Interviewer: The target is a Paenibacillus protein containing a helix-turn-helix conjugative transposon-like domain: MEEQDAKRNEAEDREIEQLIERIVVDHDEQAMLAFLALFEEDMNVLSKYMRMSKDDAMQSLKLGLLEMVLNNQVIKNRKSKRK

The starting design is a 92-residue minibinder: SEEEQIEELDRLFNEMIDTLEEAAGDDDPEVQEAVDEIQEAFERYKRAHKARVVKLSVGLIGFAIIAILILIGASPEAIERVKEIKEEVENV

Folding the sequences together gives this model.
Amino acid sequence: MEEQDAKRNEAEDREIEQLIERIVVDHDEQAMLAFLALFEEDMNVLSKYMRMSKDDAMQSLKLGLLEMVLNNQVIKNRKSKRK
Amino acid sequence: SEEEQIEELDRLFNEMIDTLEEAAGDDDPEVQEAVDEIQEAFERYKRAHKARVVKLSVGLIGFAIIAILILIGASPEAIERVKEIKEEVENV
Repeated sequence: MEEQDAKRNEAEDREIEQLIERIVVDHDEQAMLAFLALFEEDMNVLSKYMRMSKDDAMQSLKLGLLEMVLNNQVIKNRKSKRK
Repeated sequence: SEEEQIEELDRLFNEMIDTLEEAAGDDDPEVQEAVDEIQEAFERYKRAHKARVVKLSVGLIGFAIIAILILIGASPEAIERVKEIKEEVENV
């Protein structure tokens, strides 16, 4: 029996990974916006529990997410140095 | 390997949750509601996504947990513990 949820999320994973590549390689603003839109529902949920203004919570989550994408590229390029 | 990364992310996620629950105690229903919803989201991501995507979701969750810990007045030690765990997540 195949897992229907896994198949749907594989397509989403592929989309997410393509957007990450465009963000890292091209600094593509449209890819950044599309990437953040894919996580927007999750960020909305989390923002409710952060007990700050929704605008501040969403901005913090968006910046943190983009930073993680960009830092992952930097960390990979310096894998032997740290930590 | 992909499987080793997912297992490490699962361990780190559970450590963040344990830290939050210890700081909030058993009598905070709003924190427990947040924990339940966060755990459900993580299980969906872990089951259906590659480790690189799961890592992003754990990082987002870690950021939110730090905000909750600050709001409930958790000790600086608890907040620092989750920051250290989040940093480990970024290195997975």

Where do they meet?

Designer: All structures and binding effects here are computed, not measured. Binder helices 2 and 3 lie against a mostly helical target surface that includes the hydrophobic F35, F39, L46, Y49 and L61. The binder's connecting loop reaches target D13, and binder E30 forms a salt bridge with target R51. The starting design is our first reference.

Interviewer: How does L56P change affinity for the target?

Designer: It is predicted to lower it. Binder L56, in helix 3, rests against target F35 and V69, whereas the proline variant cannot be placed reliably. Proline probably both shortens that hydrophobic reach and strains the helix.

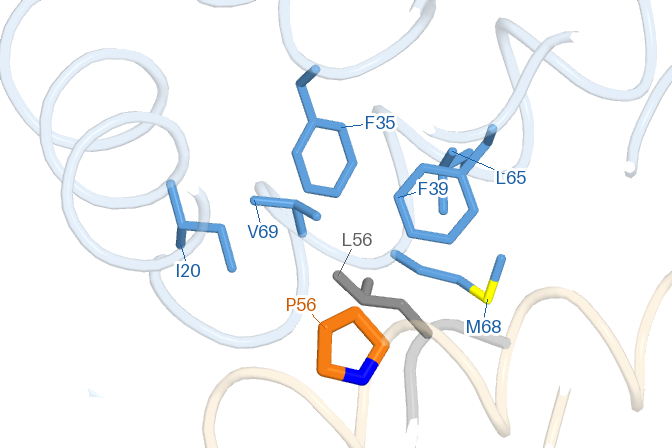
L56P near target F35 and V69, with the old side chain gray, the new one orange and target residues blue. These views use one predicted model apiece and draw its polar contacts as dashes; some don't hold up in repeat predictions, and the text doesn't count them.

Interviewer: Would the L56K variant outcompete the reference?

Designer: No, it is expected to lose by a wide margin. Again, no dependable binding arrangement emerges. Where leucine meets target F35 and V69, lysine would bring a charge into oily surroundings, which is likely costly.

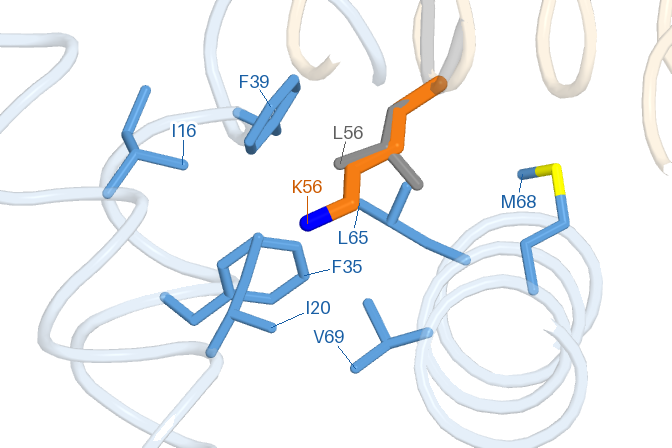
L56K overlaid on the reference pose, near target F35, F39 and V69.

Interviewer: Hypothetically, would A64M make binding worse or better?

Designer: Worse, by prediction. Binder A64, in helix 3, sits against target L46. Methionine may be too large for that space, though the variant's placement is too uncertain to show a clash.

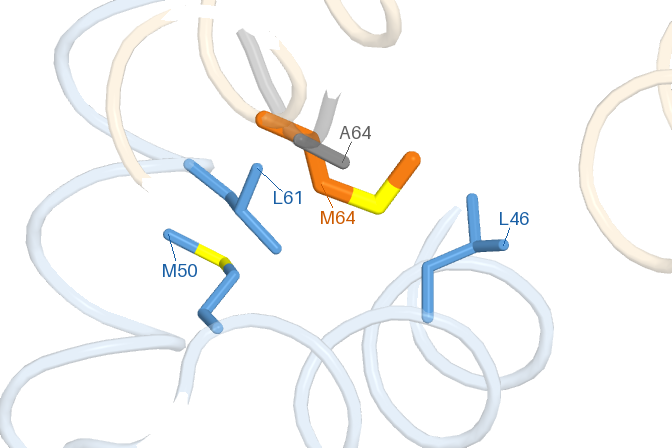
A64M beside target L46, M50 and L61.

Interviewer: What impact does E37L have on binding strength?

Designer: Predicted strength decreases. Binder E37, in helix 2, touches target V45 and Y49 and hydrogen-bonds to that tyrosine. Leucine cannot make this bond, which may be why the variant finds no convincing fit.

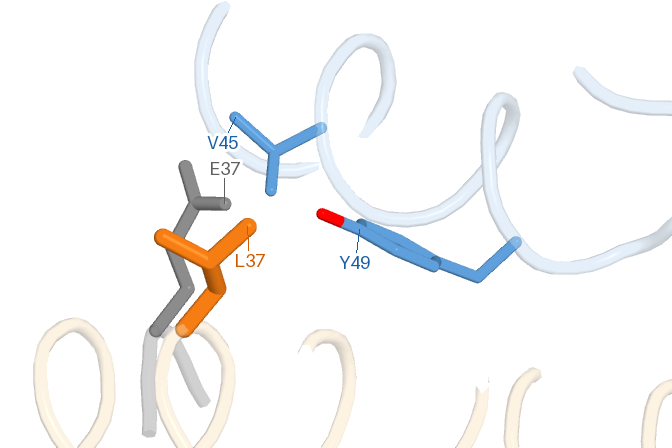
E37L beside target V45 and Y49.

Interviewer: Is it true that A41I would leave binding unaffected?

Designer: No, predicted binding rises sharply. Binder A41, in helix 2, makes no lasting contact, while isoleucine reaches target V45 and L46. The larger side chain seems to fill a gap at the interface. This variant becomes the reference.

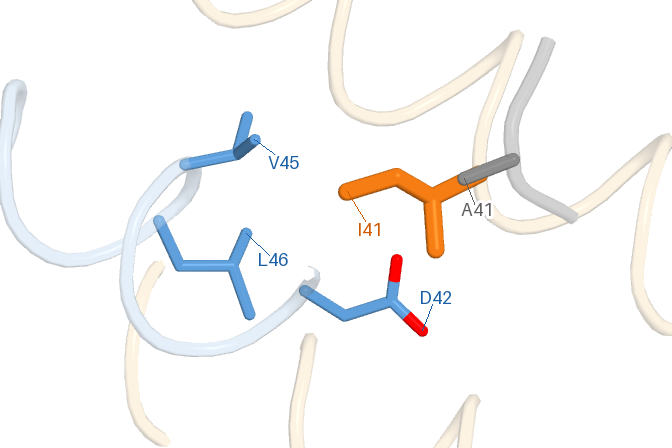
A41I beside target D42, V45 and L46.

Interviewer: What does E33R do to affinity?

Designer: It leaves predicted affinity about the same. Binder E33, in helix 2, leans on target Y49 and hydrogen-bonds to it. Arginine keeps the contact without the bond. Elsewhere, binder R52 no longer sits near the similarly charged target K76, with no net benefit.

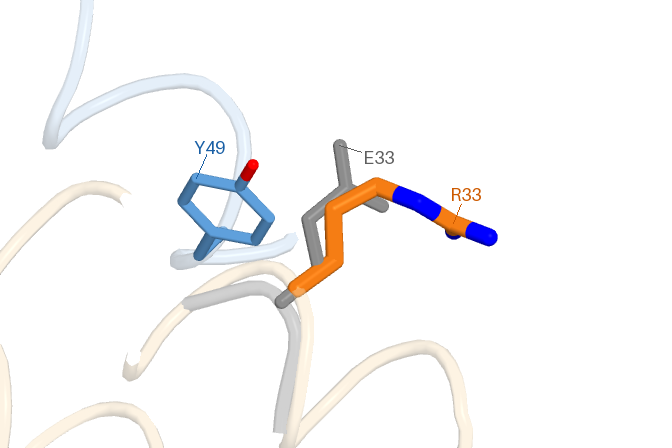
E33R beside target Y49.

Interviewer: Would the E33I variant beat the reference to the target?

Designer: Plausibly not; they are modelled as evenly matched. Isoleucine also touches target Y49 without a hydrogen bond, suggesting that this bond from position 33 is dispensable. E33 stays.

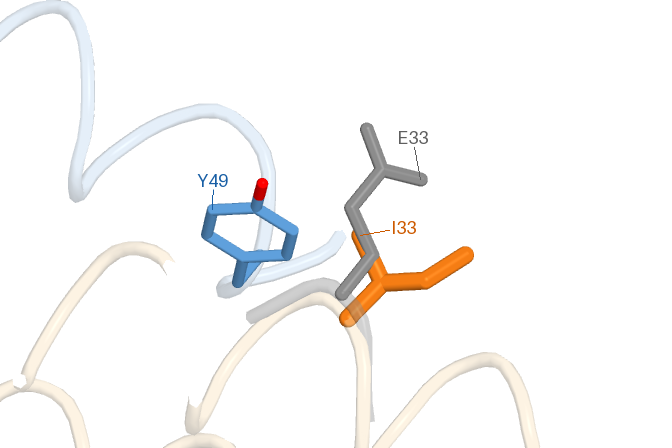
E33I beside target Y49.

Interviewer: Would K55R make this a worse binder or a better one?

Designer: Neither, as computed. Binder K55, in helix 3, hydrogen-bonds to target N72. Arginine keeps the positive charge but only grazes that residue, so the bond appears to contribute little.

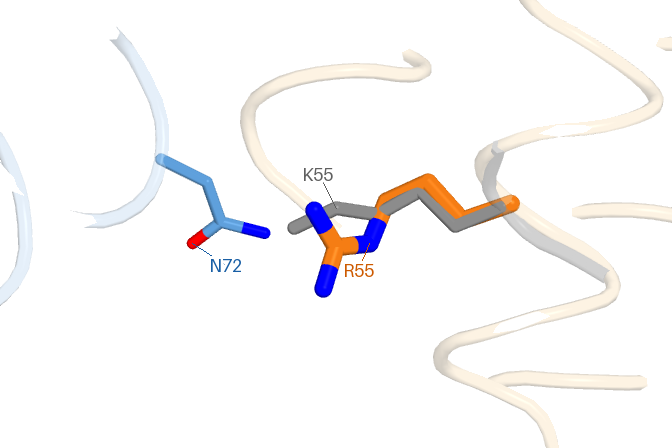
K55R beside target N72.

Interviewer: How does binding strength respond to G59P?

Designer: It is expected to decrease. Binder G59, in helix 3, hardly reaches target M68, and proline makes fuller contact there. However, binder L60 trades target L46 for F39. Proline lacks the backbone hydrogen a helix relies on, so it may distort this stretch and displace its neighbor.

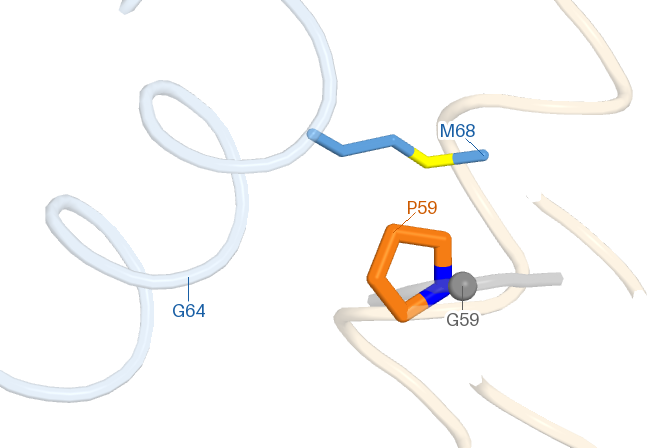
G59P beside target G64 and M68.

Interviewer: Is it true that I41Q would leave binding unaffected?

Designer: Yes, predicted binding is essentially unaffected. Glutamine lies against target D42 in place of V45 and L46. Binder R44 loses its salt bridge to target D42, while the like charges of binder R52 and target K76 separate. Since a polar residue does about as well, reach may matter more here than hydrophobicity. I41 stays.

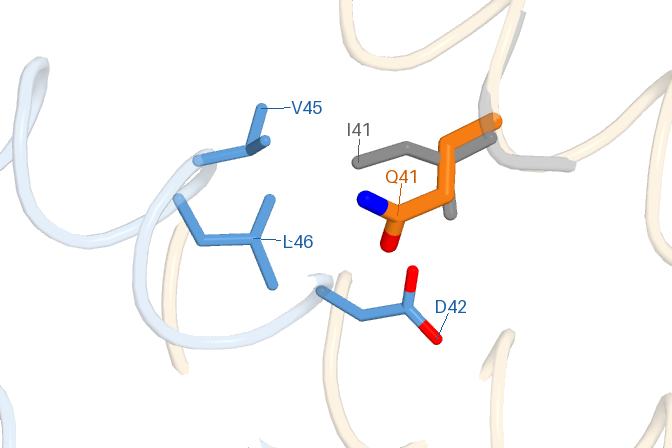
I41Q beside target D42, V45 and L46.

Interviewer: How does I68M change affinity?

Designer: Hardly at all, in the prediction. Either side chain at this helix 3 position meets target Y49, as suits a swap between similarly sized hydrophobic residues. Binder F63 gains contact with target L61 without evident benefit, and the reference stands.

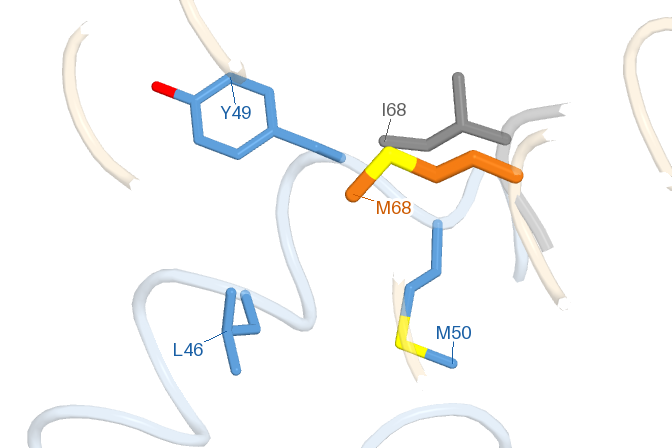
I68M beside target L46, Y49 and M50.

Interviewer: Would the A48T variant outcompete the reference?

Designer: Plausibly not; their computed binding is similar. At the end of binder helix 2, alanine and threonine both touch target N9, so there seems to be room for either. Binder K50 gains contact with target D13, and binder R52 parts from target K76, but neither shift brings a clear advantage.

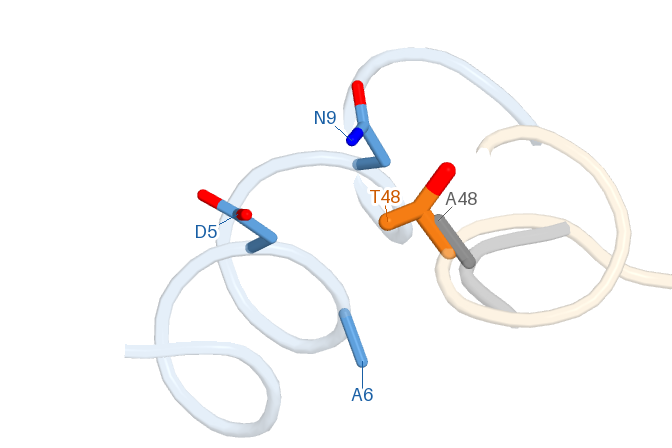
A48T beside target D5, A6 and N9.

Interviewer: Hypothetically, would K55N weaken binding or strengthen it?

Designer: Neither is predicted. The shorter, neutral asparagine gives up lysine's hydrogen bond and just brushes target N72. Together with K55R, this suggests that position 55 needs neither the bond nor the charge.

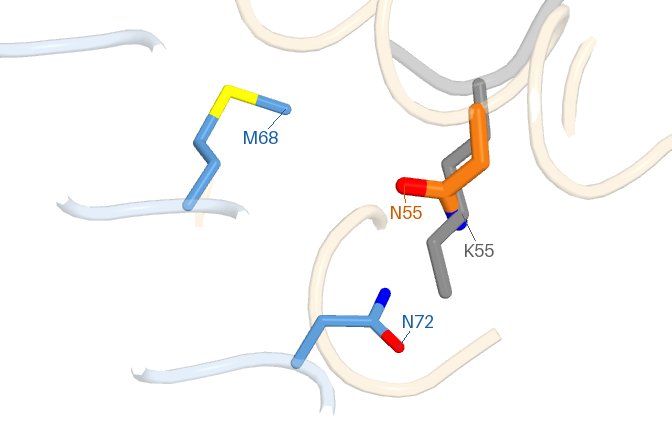
K55N beside target M68 and N72.

Interviewer: What is the impact of H49Y on binding strength?

Designer: Modelled strength decreases. H49, in the binder's loop, nestles against target E12 and D13 and hydrogen-bonds to D13. Tyrosine contacts target I16 instead. Binder L56 gains contacts with target M68 and V69, but these apparently cannot replace histidine's polar fit to the acidic patch.

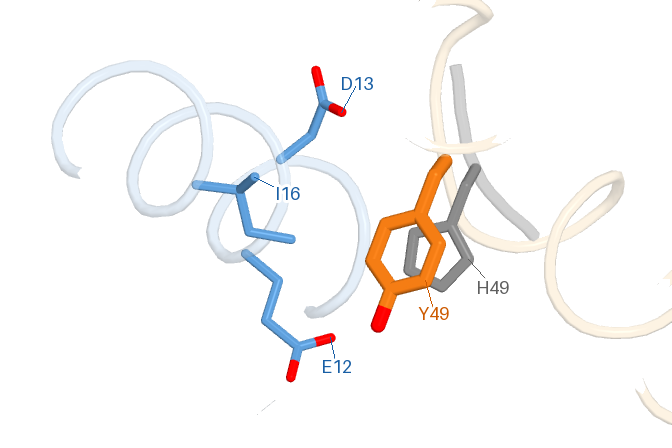
H49Y beside target E12, D13 and I16.

Interviewer: Is it true that F63T would leave binding unaffected?

Designer: No, binding is expected to rise. In the reference, binder F63 in helix 3 lies over target G64, whereas threonine meets target L61. Binder L56 and E90 both gain contact with target M68. Removing the bulky ring may let the surfaces settle together. This variant, which keeps A41I, becomes the reference.

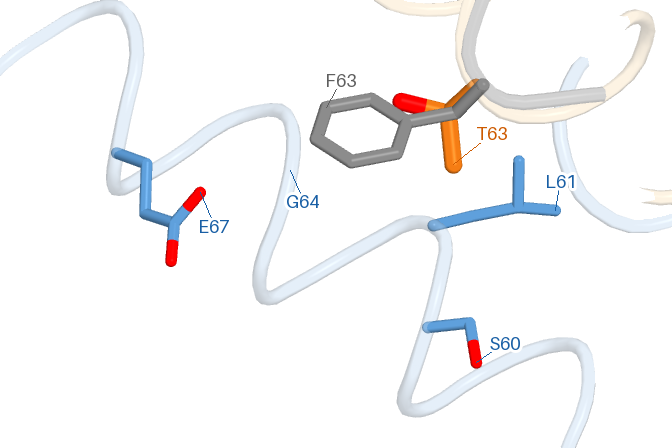
F63T beside target S60, L61, G64 and E67.

Interviewer: How does L71G change affinity?

Designer: It is predicted to raise it. Binder L71, in helix 3, presses against target R51, which glycine scarcely reaches. Binder A48 gains a hydrogen bond with target N9, backbone to backbone, while binder E37 loses a salt bridge to target K48 and its hydrogen bond to target Y49. These mixed shifts do not readily explain the gain. The change is carried forward.

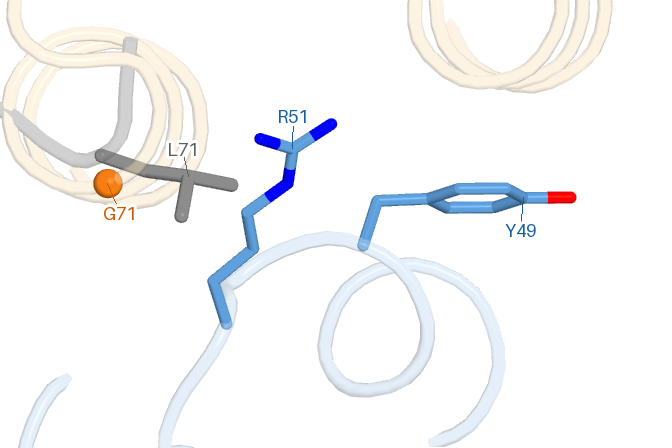
L71G beside target Y49 and R51.

Interviewer: Which variant ranks best overall?

Designer: A41I+F63T+L71G, which is predicted to bind far better than the start, with a confidently modelled interface: SEEEQIEELDRLFNEMIDTLEEAAGDDDPEVQEAVDEIQEIFERYKRAHKARVVKLSVGLIGTAIIAILIGIGASPEAIERVKEIKEEVENV

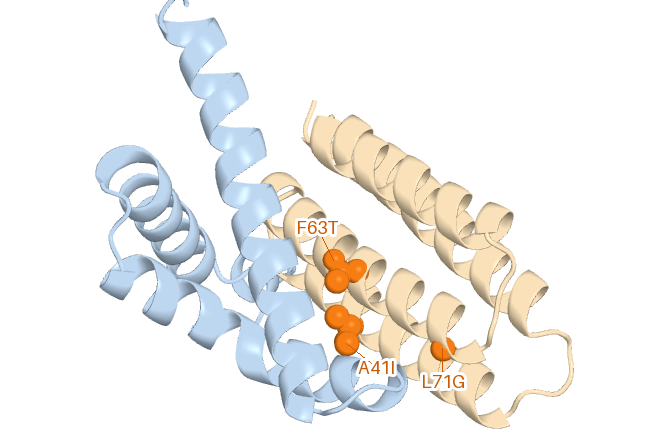
The final complex, with the target pale blue, the binder pale orange and side chains that differ from the start as orange spheres.

Interviewer: What does this target want from a binder?

Designer: The predictions favor a hydrophobic center on binder helix 3. In the best variant, L56 meets target F35, F39, L65 and M68, and binder L60 meets target M43, L46, L61 and L65, although position 60 is never varied. Further along that helix, they favor smaller residues: threonine over phenylalanine at 63, alanine over methionine at 64 and glycine over leucine at 71.

On binder helix 2, they favor more reach than alanine offers at 41, with isoleucine and glutamine about equal. Glutamate is preferred to leucine at 37, though its hydrogen bond is absent from the best variant and may not be the reason. In the loop, histidine at 49 suits target E12 and D13 better than tyrosine does. Binder positions 33, 48, 55 and 68 tolerate the changes considered.

The predictions argue against proline at 56 or 59 within helix 3, a lysine in the hydrophobic center at 56, and bulk at 63 or 64.